Scientist: A methionine sits amid the helical site on our target, a death domain-containing protein from Percomorphaceae.

The target sequence is MSCWSGSHTEKSNPSRKIEPAPDLHESAPSKRICRRGPSLVKEKQLMVVAGAIGRSWREIGRLALDISSVKLEQIEEDHALHVERVFAMLILWRTSQRGKATAAHLHSLLSQKDCALPPESIDSLLEE

The starting minibinder is SEEEDRSFRRFVRYQFGVLRFFHRRGLRRQQDRAERFFFAFLAANEFSGFRNLFEDFARALEENLERLFPDLSDEDRRDFRRFRRRLKRRLLAQ

Backbone model:
């Protein structure tokens, strides 16, 4: 099986009154190019999520995103601003996950109870 | 699109530069207001095309300076204007 419907959700999400984003999807599904689900999460989505993550960002990085303490310390050293640190952490996660870095995957990780994020604060990840 | 991604990165880098300007001067209230304005702008343009996002944000910030930063000294206000101009040029050159 060369295709997986990993984080499926059917991608029938335009039933809200949003204008379709032109390149949210590779709308040419074919058996030969099957991939594990929707396209990678966009940087815009990561920035929106970065605004929702507060003081607990290191715990979220370690526990939900499986980022080592060493890398989190590096990020903290490299950036003076909280929002920069969180955004850099999310970019690191996307890079490490490669084809698995979908918006649905990130949503499922951040929805875990230990993240203590209000559910509505990450709803932008469902707009994919 | 690659053009939209480039505009988004310029928008983010411009905002990070603005936040750093206030951070380095210890202007915490202004930093917080700028950050809140940034995320409000991003939310308001969630479904718009990002082709001109950087230019649109820079203009929106300019239009709201008095409301956002009524408490800047005249010197800080001049320095901030000079800083934003230089930063915008540098980002557009990339």
């Amino acid at each position: 099986m060369s295709c997986w419907s990993g984080s499926h959700t059917e991608k029938s999400n335009p039933s809200r009154k949003i204008e379709p984003a032109p390149d949210l999807h590779e709308s040419a599904p074919s058996k030969r190019i099957c991939r594990r689900g929707p396209s990678l999460v966009k940087e815009k989505q990561l920035m929106v999520v970065a605004g929702a993550i507060g003081r607990s960002w290191r715990e979220i990085g370690r526990l939900a995103l499986d980022i080592s303490s060493v890398k989190l310390e590096q990020i903290e050293e490299d950036h003076a601003l909280h929002v920069e640190r969180v955004f850099a952490m999310l970019i690191l996660w996307r890079t490490s996950q490669r084809g698995k870095a979908t918006a649905a995957h990130l949503h499922s990780l951040l929805s875990q109870k230990d993240c203590a994020l209000p559910p509505e604060s990450i709803d932008s990840l469902l707009e994919e | 699109s690659e053009e939209e991604d480039r505009s988004f990165r310029r928008f983010v880098r411009y905002q990070f530069g603005v936040l750093r300007f206030f951070h380095r001067r210890g202007l915490r209230r202004q930093q917080d207001r700028a950050e809140r304005f940034f995320f409000a702008f991003l939310a308001a343009n969630e479904f718009s095309g990002f082709r001109n996002l950087f230019e649109d944000f820079a203009r929106a910030l300019e239009e709201n300076l008095e409301r956002l930063f009524p408490d800047l000294s005249d010197e800080d206000r001049r320095d901030f204007r000079r800083f934003r101009r230089r930063l915008k040029r540098r980002l557009l050159a990339q």

Colleague: That is target Met47, with Glu43 and Lys44 to one side and Val83, Glu84 and Phe87 on another helix. Every structure and binding effect here comes from prediction, not measurement.

Scientist: Binder Phe8 packs on target Glu43 and Lys44, and binder Glu46 hydrogen-bonds to that lysine's backbone. With F8Y/E46A, does the hold change?

Colleague: Yes, it is predicted to weaken greatly. The binder shifts, with Tyr8 hydrogen-bonding to the backbone of both target residues and reaching Met47, while Ala46 only grazes Lys44. The new bonds may not repay the lost one.

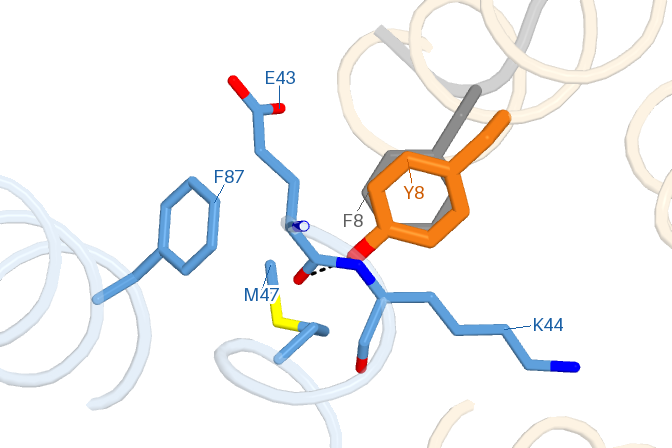
F8Y beside target Glu43, Lys44 and Met47, with the old side chain gray, the new one orange and target residues blue. The close-ups each come from a single predicted structure, whose polar contacts are dashed; only those that persist from model to model count as bonds in the text.

Scientist: Binder Phe16 contacts target Met47, Val83, Glu84 and Phe87, and binder Phe38 also touches Met47. What does F16Y/F38H do to complex formation?

Colleague: It is predicted to be disfavoured. Binder Phe39 gains target Ala50 in a shifted pose, but Tyr16 keeps only Val83 and Glu84, and His38 disengages. More polar rings probably suit the greasy methionine poorly.

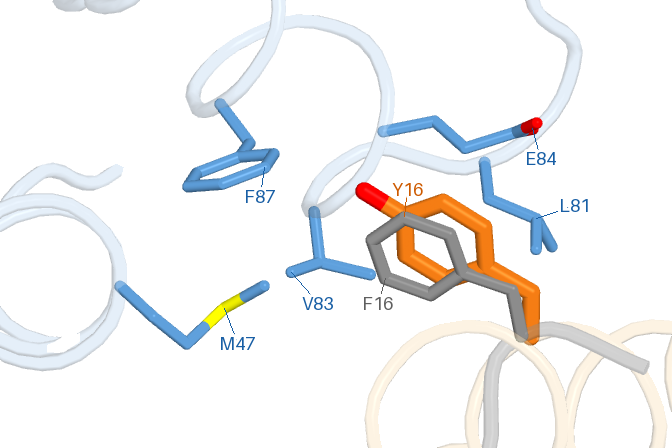
F16Y with target Met47, Val83, Glu84 and Phe87.

Scientist: Binder Phe47, in a loop, brushes target Lys44 and Glu127. Should changing it along with Phe8, as F8I/F47I, boost binding?

Colleague: No, expect a steep decline. No reliable pose emerges. Branched isoleucine may be unable to replace Phe8's flat ring, though both edits are suspects.

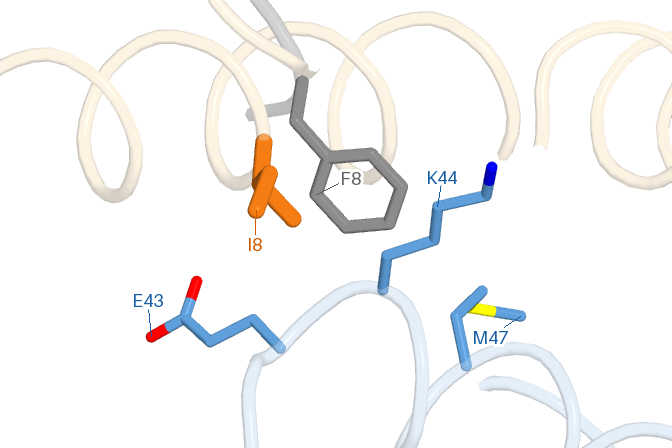
F8I with target Glu43, Lys44 and Met47.

Scientist: Binder Leu42 rests on target Lys44, Met47 and Val48. Does F16L/L42I, which also removes the Phe16 ring, hold differently?

Colleague: Yes, far more weakly in the prediction. Leu16 keeps only target Glu84, and Ile42 only Val48. The binder moves, its Arg9 loses a salt bridge to target Glu43, and its Phe39 and Glu46 lose contacts too. Hydrophobicity apparently needs the matching shape.

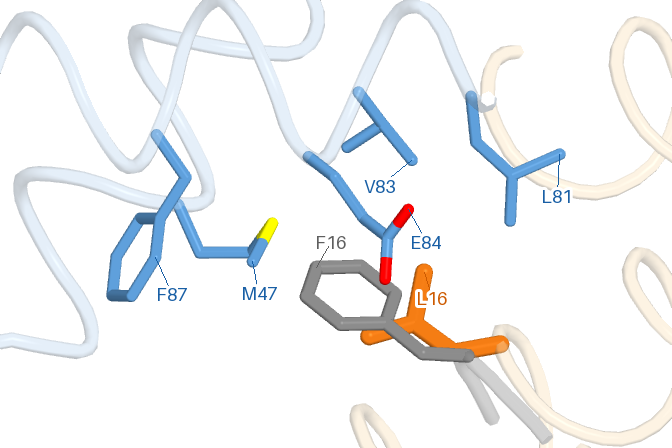
F16L with target Met47, Val83, Glu84 and Phe87.

Scientist: Binder Ser7 has no steady contact, and Phe47 only its glancing ones. What is the forecast for S7A/F47G?

Colleague: Complex formation is predicted to be about unaffected. The pose shifts and neither new residue engages, suggesting that the loop's ring is dispensable.

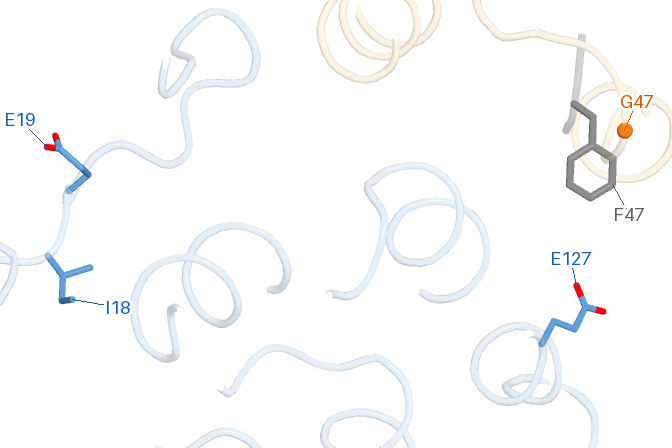
F47G with target Ile18, Glu19 and Glu127.

Scientist: Binder Glu4 also lacks a steady contact. Should I expect a boost from E4D/F47H?

Colleague: No, expect little change. Asp4 stays unengaged and His47 just skims target Glu127, so both positions seem peripheral.

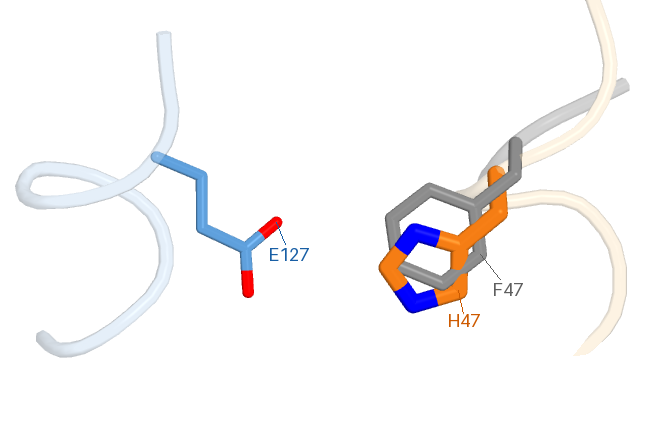
F47H near target Glu127, with the old binder overlaid on the new pose.

Scientist: F8Y/F47Y adds hydroxyls to both binder rings near target Lys44. Any difference in hold?

Colleague: Yes, a large predicted loss. Tyr8 keeps its packing and bonds to target Glu43's backbone, but the pose shifts and Arg9's salt bridge breaks. Tyr47 stays marginal. Both F8Y mutants fare badly, which implicates that hydroxyl without isolating it.

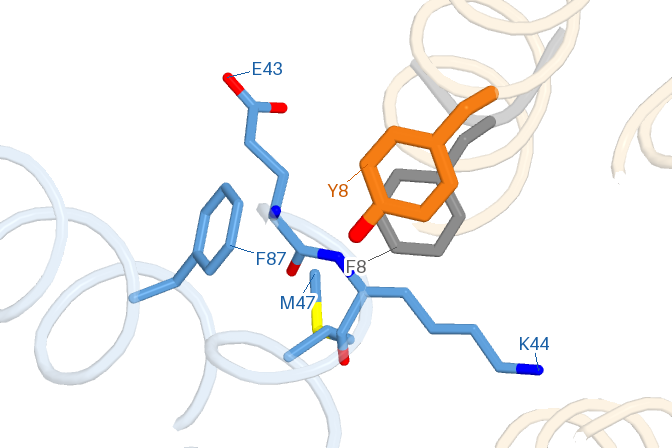
F8Y with target Glu43, Lys44, Met47 and Phe87.

Scientist: Binder Leu19 touches target Leu81, and binder Phe39 covers target Met47, Gly51 and Val83. How does L19V/F39M affect the complex?

Colleague: It is predicted to be strongly disfavoured, with no dependable pose. Glycine leaves room for a broad ring that flexible methionine may fill poorly, and valine may fall short of Leu81.

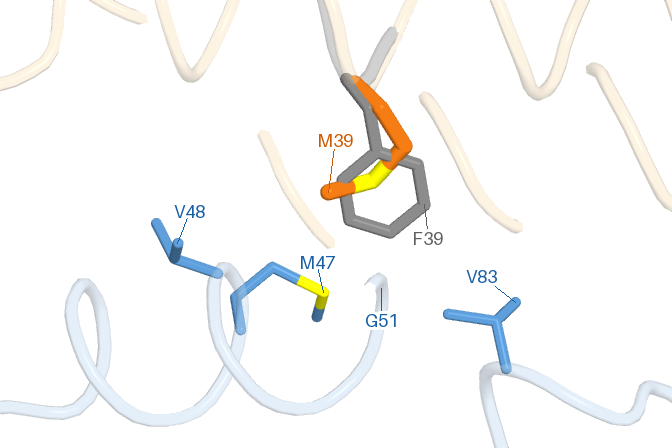
F39M with target Met47, Gly51 and Val83, the mutant overlaid on the earlier pose.

Scientist: Binder Gln15 has no steady partner, and Phe47 sits at the fringe. Should Q15F/F47D boost binding?

Colleague: Yes, a boost is predicted, and this mutant becomes the baseline. The pose adjusts and Phe15 packs on target Met47, while Asp47 makes no lasting contact. Extra nonpolar cover is a plausible reason, though the edits are not separated.

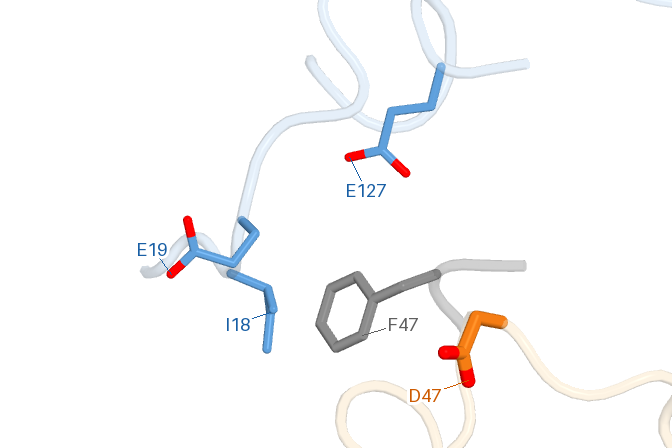
F47D with target Ile18, Glu19 and Glu127.

Scientist: In this baseline, binder Val12 touches target Met47, and binder Arg36 touches target Trp4. Does V12R/R36I change the hold?

Colleague: Not really; it is predicted to be about the same. Arg12 forms a salt bridge with target Glu43 and lies against Met47 and Phe87. However, the pose moves, Ile36 disengages and binder Glu46 stops packing on target Lys44, so gains and losses may cancel.

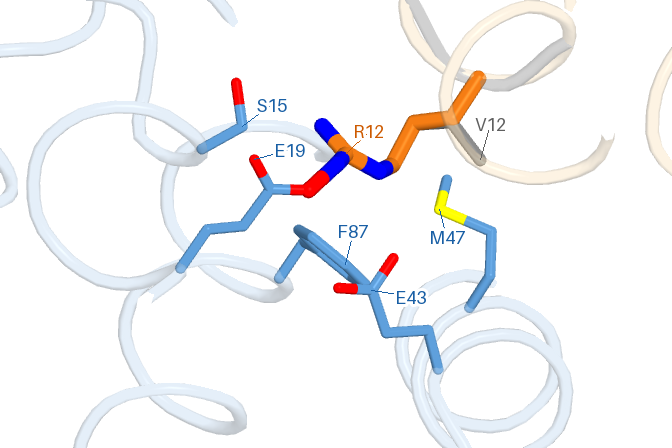
V12R with target Glu43, Met47 and Phe87, the old binder overlaid on the new pose.

Scientist: Binder Glu35 grazes target Trp4 and Val83, while Leu42 still meets target Lys44, Met47 and Val48. What about complex formation with E35Q/L42Y?

Colleague: It is predicted to be disfavoured. Gln35 only brushes Val83. Tyr42 bonds to Lys44's backbone but leaves Met47, and binder Glu46 loses its grip on that lysine. The larger ring may displace useful contacts.

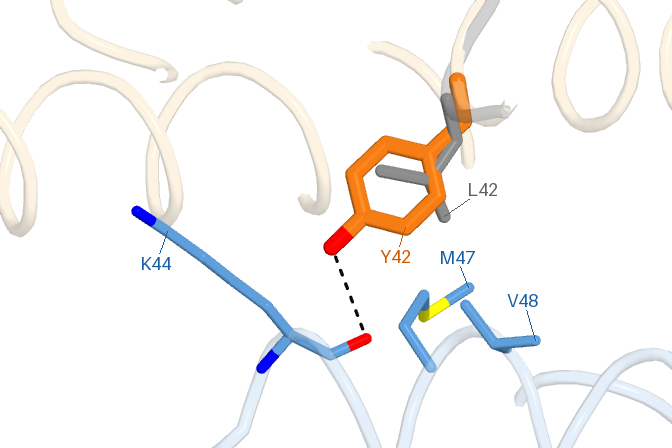
L42Y with target Lys44, Met47 and Val48.

Scientist: Binder Phe8 and Phe16 now both reach target Met47. Should I expect a boost from F8Q/F16K?

Colleague: No, expect a sharp decline, with no convincing pose. Lysine could in principle pair with target Glu84, but losing both rings probably strips away essential nonpolar packing.

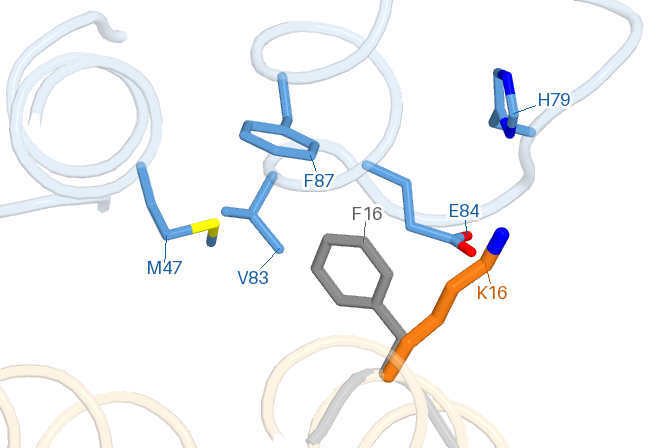
F16K with target Met47, Val83, Glu84 and Phe87, the mutant overlaid on the earlier pose.

Scientist: E35L/F39L replaces the binder's glancing Glu35 and its ring over target Met47, Gly51 and Val83. Does it hold differently?

Colleague: Yes, the predicted hold is much weaker. Leu35 packs on Val83, but Leu39 retains only Gly51. Binder Phe15 also loses target Met47, and binder Glu46 stops packing on target Lys44. Leucine seems too small to span the patch.

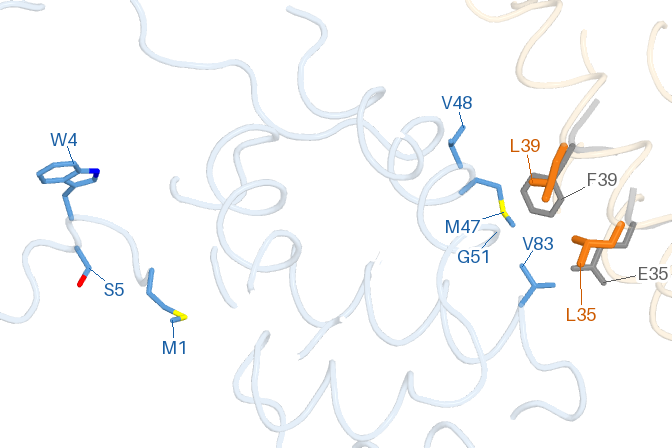
F39L and E35L with target Met47, Gly51 and Val83.

Scientist: Binder Phe15 and Leu42 both touch target Met47. What is the outlook for F15W/L42W?

Colleague: Complex formation is predicted to be heavily disfavoured. Trp15 keeps Met47, but Trp42 touches only target Lys44 and Val48. As the binder shifts, its Phe39 leaves target Met47 and Val83, and its Arg20 leaves target Leu81. The bulk probably pries the surfaces apart.

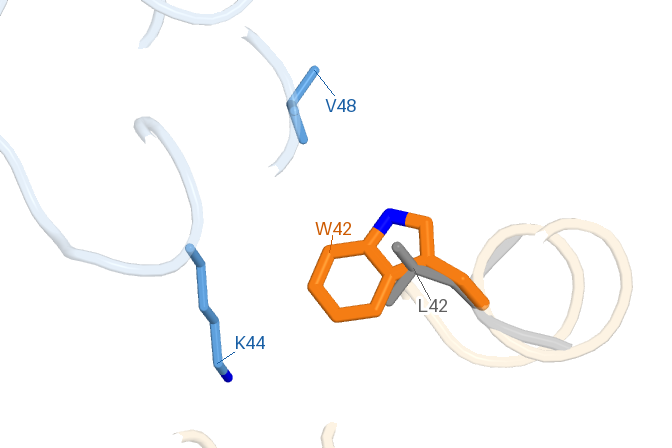
L42W with target Lys44 and Val48, the old binder overlaid on the new pose.

Scientist: Neither binder Phe11 nor Leu92 steadily touches the target. Should F11L/L92E boost binding?

Colleague: Yes, a gain is predicted, making this the baseline. Neither new residue engages, but the pose shifts. Binder Val12 gains target Phe87, binder Phe15 moves from target Met47 to Val83, and binder Asn45 bonds to target Lys44's backbone. Binder Arg20 and Leu42 stop packing on target Leu81 and Lys44, respectively. The contacts do not clearly explain the gain.

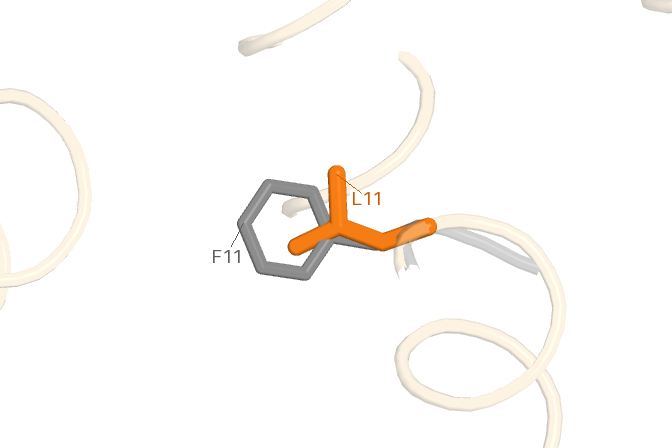
F11L, with the old binder overlaid on the new pose and no target residue near enough to draw.

Scientist: Binder Phe16 still spans target Met47, Val83, Glu84 and Phe87, while binder Gly49 has no steady contact. Does F16L/G49L alter the hold?

Colleague: Yes, it is predicted to loosen. Leu16 again keeps only Glu84, Leu49 stays unengaged, and binder Val12 loses Phe87. The missing ring is the likelier cause, though replacing a loop glycine could matter.

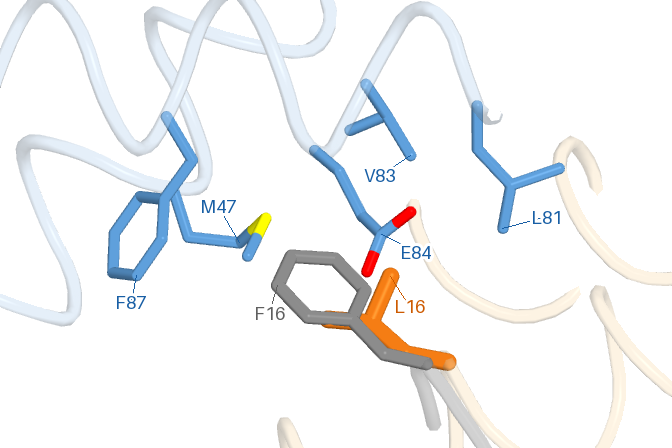
F16L with target Met47, Val83, Glu84 and Phe87.

Scientist: Which design comes out best overall?

Colleague: The one carrying F11L/Q15F/F47D/L92E. It has a confidently modelled interface and is predicted to bind far better than the start.

Its sequence is SEEEDRSFRRLVRYFFGVLRFFHRRGLRRQQDRAERFFFAFLAANEDSGFRNLFEDFARALEENLERLFPDLSDEDRRDFRRFRRRLKRRLEAQ

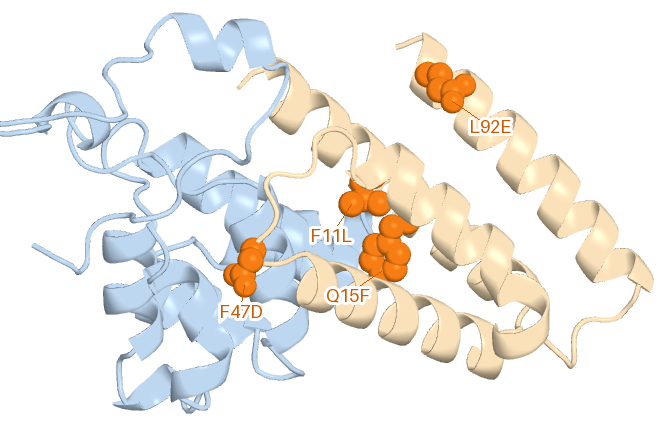
The final complex, with the target pale blue, the binder pale orange and changed side chains as orange spheres.

Scientist: So what does this target want from a binder?

Colleague: The predictions favour nonpolar cover around target Met47, from binder phenylalanines at 8, 16, 38 and 39 plus Val12, with Phe15 on neighbouring target Val83. Around that core, binder Arg9 and Arg20 pair with target Glu43 and Glu84, binder Leu19 and His23 meet target Leu81, and binder Asn45 and Leu53 engage target Lys44.

Binder position 47 tolerates several residues, although Glu46 and Asp47 end up near the like charge of target Glu127. With the caveat that every edit comes paired, the predictions favour keeping leucine at 42 over isoleucine or large rings, and avoiding smaller or more polar replacements for the core phenylalanines, even when they offer a new hydrogen bond.